# Editing a minibinder against a cofactor biosynthesis protein

The target is the dinitrogenase iron-molybdenum cofactor biosynthesis protein from Aminobacterium.

Target sequence: MKIAIAKNGDTVSEHFGHVEEFLVVHVENQKEVERKIYATPKGEHVPGAMPQWIATLGADVVITGGIGGRASAMLRAQGIDVLCVKPMSIELTIEAFLNQNLEVLSDQCSHDHSSL

Starting binder: MKKSKVEKAKEDFERAVYRLGRLFGGLSEEKKMELARLKMRWYEDGGSEAAKSLIRLRMLLGISDKNEEAFKRAKREVYQAYERYREEVEKAQ

This is the structural model for those sequences.
């Protein structure tokens, strides 16, 4: 299983569509076996470019602090689960995910346009 | 008597959830509980709590190439059926 975490430094980003990096963690038998940081594509982005790019990474799950309804629907249409979480330490988020103790927000995560 | 579009879409969604559950073979009490949580979360918010239930179901399957692709396809069908149900509910208002 691969989880893609919207990365804002050491914390989970609130801005899925505008985040500059994703941390992809490979999980086997409820343990992390490897991780890699991916820079998001640069240049002009059409609607849906971010969800499509995430799919090319082989992600099974996206973890973010905020995401628009259209973007989350596009991820789910490809069989990618979306977990919306309170922005906190990425390391604590990974730990909570692996222990099945991650608190999640409602599916209608705030569509926050503050970062546009 | 004809079923409403909302009733048909609801039945289609629940059938998609059942097909997802069949990937586990026989339905243990733990698997039945996870399927019930999945349906509840979709009806309540359709969101992150439903995604947690799908992740638990994937862990119950174990990791295998044959099951992984079938599970991903079944998840797409559940999401698509839920979106159609939500659309029909909105049209009926």
């Amino acid at each position: 299983m691969k989880i893609a975490i919207a990365k804002n430094g050491d914390t989970v980003s609130e801005h899925f569509g505008h985040v500059e990096e994703f941390l992809v963690v490979h999980v086997e038998n409820q343990k992390e076996v490897e991780r890699k940081i991916y820079a998001t594509p640069k240049g002009e982005h059409v609607p849906g470019a971010m969800p499509q790019w995430i799919a090319t990474l082989g992600a099974d799950v996206v973890i973010t602090g905020g995401i628009g309804g259209r973007a989350s629907a596009m991820l789910r249409a490809q069989g990618i689960d979306v977990l919306c979480v309170k922005p906190m330490s990425i390391e604590l988020t990974i730990e909570a995910f692996l222990n099945q103790n991650l608190e999640v927000l409602s599916d209608q995560c705030s569509h926050d346009h503050s970062s546009l | 008597m004809k079923k409403s579009k909302v009733e048909k879409a609801k039945e289609d969604f629940e059938r998609a959830v059942y097909r997802l559950g069949r990937l586990f073979g026989g339905l243990s009490e733990e698997k039945k509980m996870e399927l019930a949580r999945l349906k509840m979360r979709w009806y309540e918010d359709g969101g992150s709590e439903a995604a947690k239930s799908l992740i638990r179901l994937r862990m119950l399957l174990g990791i295998s190439d044959k099951n992984e692709e079938a599970f991903k396809r079944a998840k797409r069908e559940v999401y698509q059926a839920y979106e159609r149900y939500r659309e029909e509910v909105e049209k009926a208002q």

Every structure and effect described here is a computed prediction, not a measurement.

## G46Q, I63N, K75Y and Y79K

The binder's Lys75 forms a salt bridge with target Asp81, while its Tyr79 hydrogen-bonds to that aspartate and rests against target Arg76. Its loop residues Gly46 and Ile63 make little contact. What do these edits do to predicted binding? They impair it severely.

The variant cannot be placed reliably on the target. Losing both bonds to Asp81 is a plausible cause, though the edits are not tested separately.

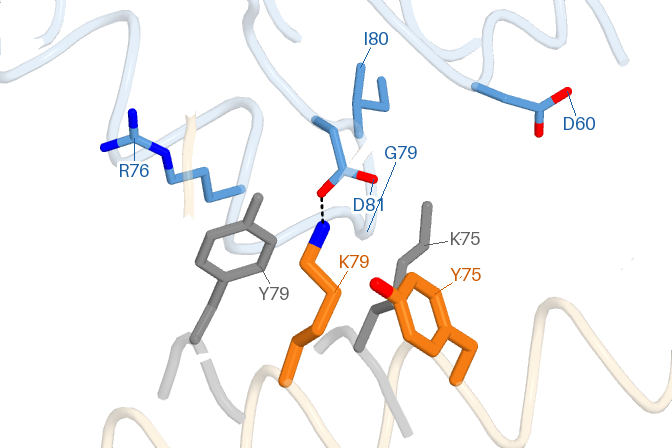
Y79K and K75Y near target Arg76, Gly79 and Asp81, with old side chains in gray, new ones in orange and target residues in blue. Throughout, dashed lines are the polar contacts of just the one model drawn; the description keeps to bonds found in a majority of the models.

## Y82W and R86L

Tyr82 and Arg86, on the binder's fourth helix, have no lasting contact with the target. With these edits, would the binder be expected to hold on more firmly? Yes, and this variant becomes the parent sequence for further edits.

Neither new residue engages the target, so the benefit may be indirect. Binder Ser48 and Gln80 gain hydrogen bonds to the backbone of target Val82 and Ala77, respectively, while binder Arg58 loses its salt bridge to target Asp60.

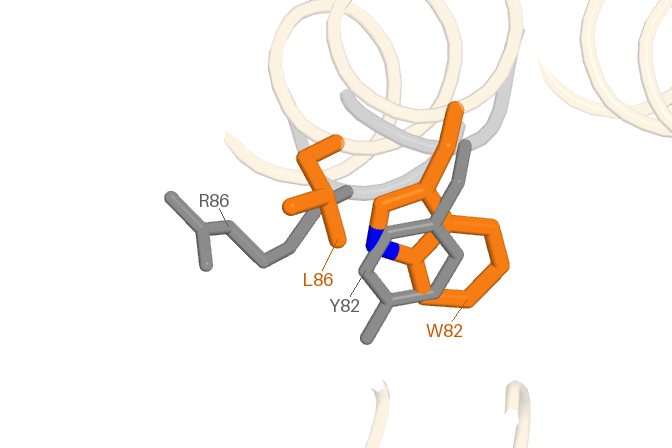
Y82W and R86L, with no target residue near enough to draw.

## S48L, M59S, Y79R and Q80K

Binder Ser48, Tyr79 and Gln80 all hydrogen-bond to the target, and Met59 lies against target Gln30 and Gln100. Does this variant hold on as well as before? No, it is predicted to hold far less well.

No dependable complex emerges. Leucine cannot make serine's side-chain hydrogen bonds and arginine lacks tyrosine's ring, but any of the edits could contribute.

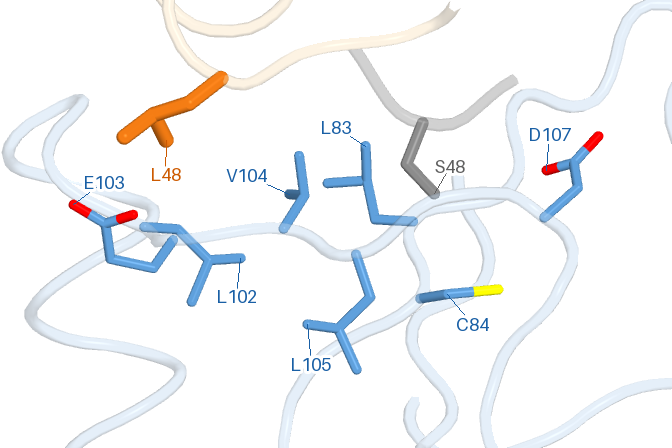
S48L laid onto the parent's pose, near target Leu83, Cys84 and Val104.

## Y79D

Here the only edit is to binder Tyr79, which spans target Arg76 and Asp81. How is the computed favourability of binding affected? It goes down sharply.

The binder's position becomes uncertain. Aspartate removes the ring that lay against Arg76 and brings a negative charge near Asp81, probably trading a hydrogen bond for repulsion.

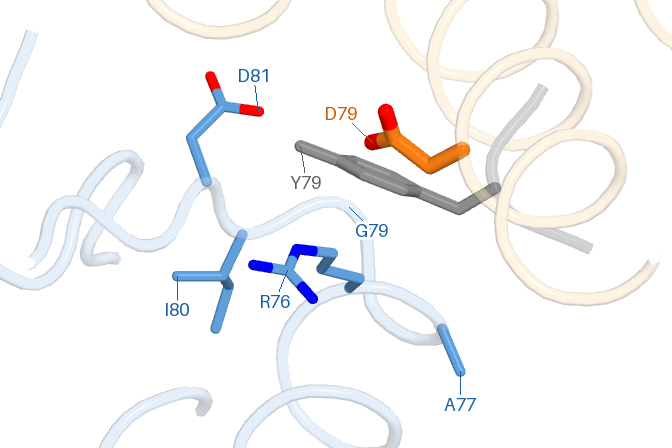
Y79D beside target Arg76 and Asp81.

## S48R, E49W, E68R and K72H

On the binder's third helix, Ser48 bonds to the backbone of target Val82 and Cys84, and Glu49 touches target Val104. On the fourth, Glu68 sits near the like-charged target Asp60, with which Lys72 forms a salt bridge. Is this variant predicted to bind more tightly than the parent sequence? No, less tightly.

Binder Arg68 now pairs with Asp60, His72 hydrogen-bonds to it, and Trp49 still touches Val104. Arg48, however, meets target Ser106 and makes neither backbone bond, a loss that may outweigh the better charge match.

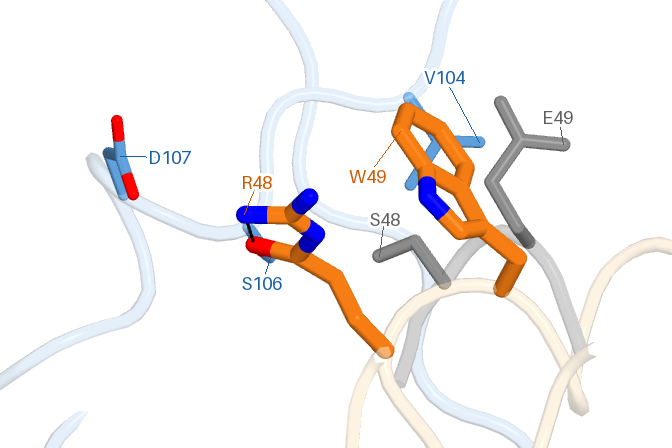
S48R and E49W near target Val104 and Ser106, with the old binder laid onto the new pose.

## K75S and R76W

Binder Lys75 bonds to target Asp81 and the backbone of Gly79, while the binder's own Arg76 lies along target Ala77, Gln78 and Gly79. What happens to predicted affinity when both are replaced? It falls steeply.

The prediction settles on no clear arrangement. Serine lacks lysine's reach and charge, and a rigid tryptophan may fit this surface poorly, so either edit could be responsible.

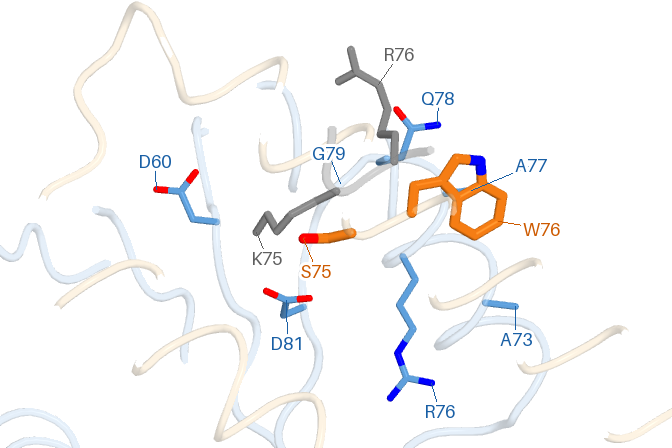
K75S and R76W near target Ala77, Gln78, Gly79 and Asp81.

## R58M

Arg58, on the binder's third helix, leans against target Met1. What does methionine here do to modelled binding? It impairs it greatly.

There is no trustworthy pose to inspect, and the Met1 contact alone hardly explains the drop. Target Asp60 and Asp81 are nearby, so the positive charge may matter even without a steady salt bridge.

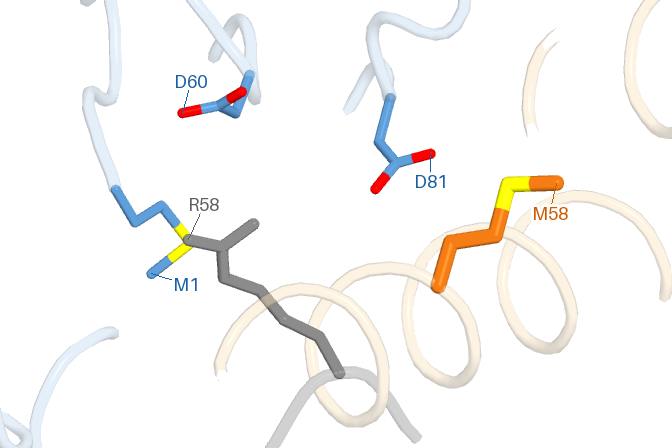
R58M laid onto the parent's pose, near target Met1, Asp60 and Asp81.

## Y79H

This edit puts a smaller ring in place of binder Tyr79, the partner of target Arg76 and Asp81. Would the binder hold on more firmly? No, far less firmly, according to the prediction.

Histidine still rests on Arg76 but makes no hydrogen bond to Asp81, and binder Ser48 and Gln80 lose their bonds to the target backbone. A ring alone seems insufficient: the site probably also needs tyrosine's far-reaching hydroxyl.

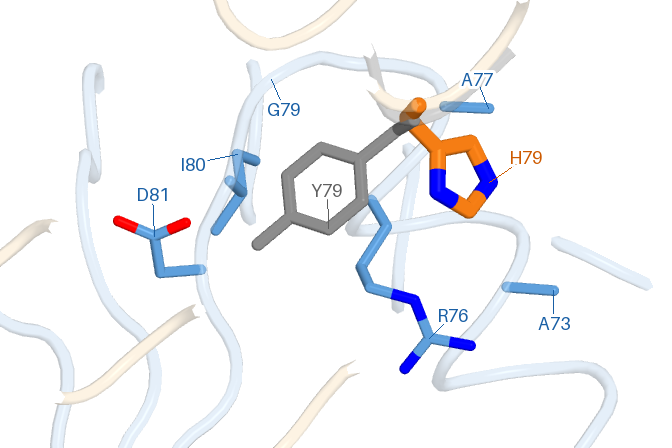
Y79H beside target Arg76 and Asp81.

## Q80Y

Binder Gln80 hydrogen-bonds to the backbone of target Ala77. Does the tyrosine variant hold on as well as before? Yes, about as well in the prediction, and the edit is not kept.

Tyr80 finds no steady partner, while binder Asp45 picks up a contact with target Asp107. The Ala77 bond appears dispensable.

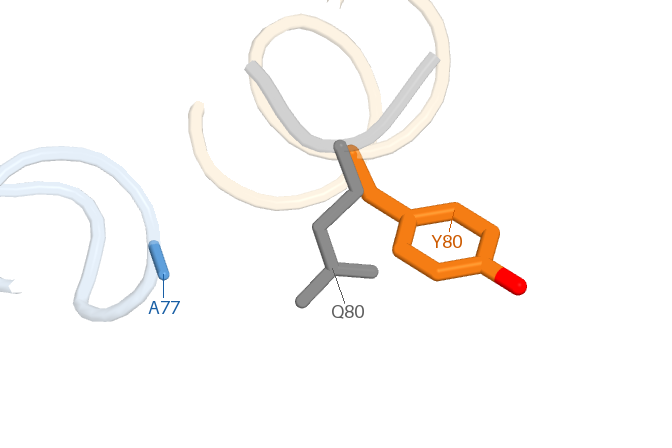
Q80Y next to target Ala77.

## G46D, E49L, A51Y and K75Y

Binder Gly46 only grazes the target, Glu49 touches target Val104, and Ala51 and Lys75 both meet target Asp81. How does the computed favourability of binding respond? It drops a long way.

No convincing complex forms. Tyrosine at 75 cannot keep the salt bridge, and another at 51 may crowd Asp81, though the edits' effects cannot be separated.

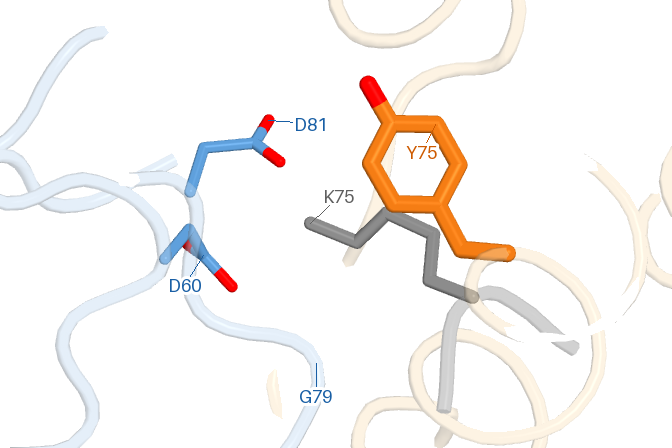
K75Y near target Asp60, Gly79 and Asp81.

## K8R, R41A and Y43L

Lys8 on the binder's first helix and Arg41 and Tyr43 on its second have no regular target partners. Is this variant expected to bind more tightly than the parent sequence? Yes, and the edits are carried forward.

The new residues also stay off the interface. Elsewhere, binder Ile55 gains contact with target Asp81, and binder Glu68 no longer sits close to target Asp60. The helices may settle differently, but the contacts offer no direct explanation.

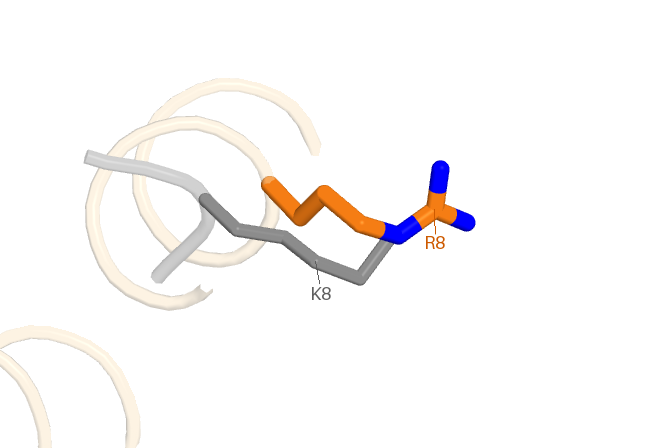
K8R, with no target residue close enough to show.

## E83Y

Glu83, one helical turn beyond Tyr79 on the binder, makes no consistent target contact. What happens to predicted affinity with tyrosine here? It rises, and this variant becomes the parent sequence.

Tyr83 lies against target Ala73 and Arg76 and hydrogen-bonds to the arginine. It likely helps by extending the interface along the target's helix, offering both a flat surface and a polar tip.

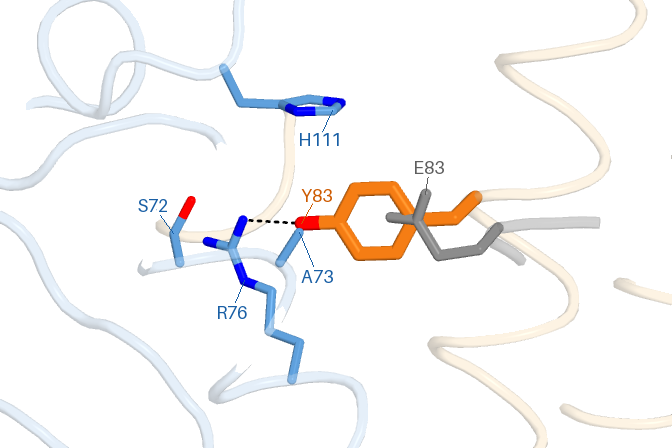
E83Y beside target Ala73 and Arg76.

## W42F, S48N, Q80R and L86R

Of these binder residues, only Ser48 now engages the target steadily, bonding to the backbone of its Cys84 and touching its Val104. The effect on predicted binding? It improves, and all the edits are kept, returning position 86 to arginine.

Asn48 preserves both contacts and also nestles against Cys84, while binder Ala51 gains contact with target Leu83. The other new residues have no steady partners. Asparagine's slightly longer, neutral side chain may fit well, but no variant isolates it.

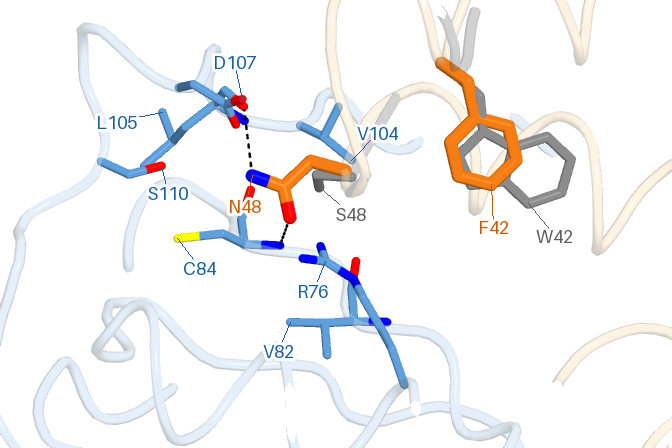
S48N and W42F, with target residues including Cys84 and Val104.

## A51M, R56Q and Y79G

Binder Ala51 sits against target Asp81 and Leu83, Arg56 brushes target Gln100, and Tyr79 holds target Arg76 and Asp81. Does this variant hold on as well as before? No, its modelled grip is far weaker.

Its placement is unresolved. Glycine removes the tyrosine's side-chain contacts and tends to destabilize helices, and methionine may be too large for position 51.

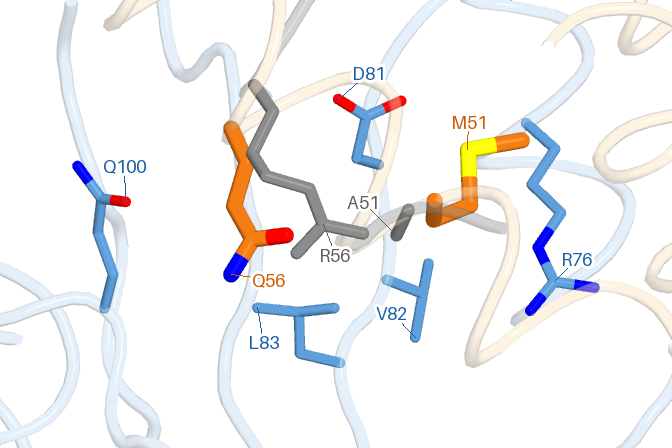
A51M and R56Q near target Asp81, Leu83 and Gln100.

## G46N and E49W

Binder Gly46 and Glu49 now only skim target Asp107 and Val104, respectively. How is the computed favourability of binding affected? It is essentially unchanged, and the parent sequence stays.

Both replacements remain on the fringe, although binder Trp82 gains contact with target Arg76. These positions seem to have room for larger side chains but little use for them.

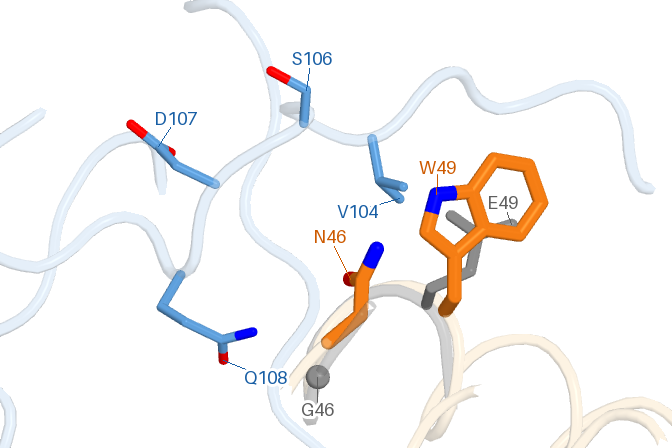
G46N and E49W near target Val104, Ser106 and Gln108.

## G47L, N48D, R58E and K75R

Binder Gly47 lightly brushes the target, Asn48 bonds to target Cys84, Arg58 touches target Met1, and Lys75 pairs with target Asp81. Is this variant predicted to bind more tightly than the parent sequence? No, much less tightly.

Leu47 reaches target Arg76, and Arg75 forms salt bridges with target Asp60 and Asp81. But Glu58 puts a negative charge beside those same aspartates, and Asp48 loses the Cys84 bond. The repulsion and lost bond probably outweigh the gains.

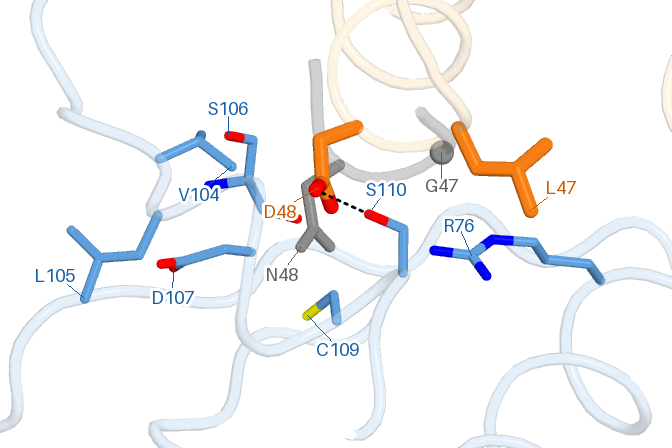
N48D and G47L near target Arg76, Val104 and Ser106.

## What this target wants from a binder

The best design carries K8R, R41A, W42F, Y43L, S48N, Q80R, Y82W and E83Y. Its interface is confidently modelled, and its predicted binding is far better than the starting binder's.

Final binder: MKKSKVERAKEDFERAVYRLGRLFGGLSEEKKMELARLKMAFLEDGGNEAAKSLIRLRMLLGISDKNEEAFKRAKREVYRAWYRYREEVEKAQ

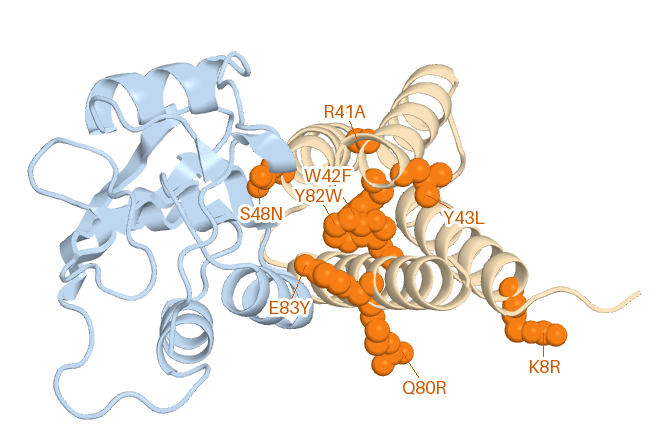
The final complex, with the target in pale blue, the binder in pale orange and side chains that differ from the start as orange spheres.

The predictions favor an interface carried by the binder's third and fourth helices and centred on target Asp81 and Arg76. On the fourth helix, that means tyrosine at 79 to engage both, and tyrosine at 83 to cover target Ala73 and Arg76. A long, positive side chain at 75 complements Asp81, though that position is never edited alone.

On the third helix, they favor arginine at 58, near the target's aspartates, and apparently a small, neutral hydrogen-bonding residue at 48, facing the backbone of target Cys84. Between them, binder Ala51 fits against target Asp81 and Leu83, and the unedited Ile55 covers the hydrophobic target residues Val61 and Phe97. Positions 46, 49 and 80 look more tolerant, and edits away from the interface can also help.

The predictions argue against replacing Tyr79 or removing the positive charge at 58. Less certainly, since the evidence comes from combined edits, they also argue against a neutral residue at 75, bulk at 51, and a bulky or charged side chain at 48.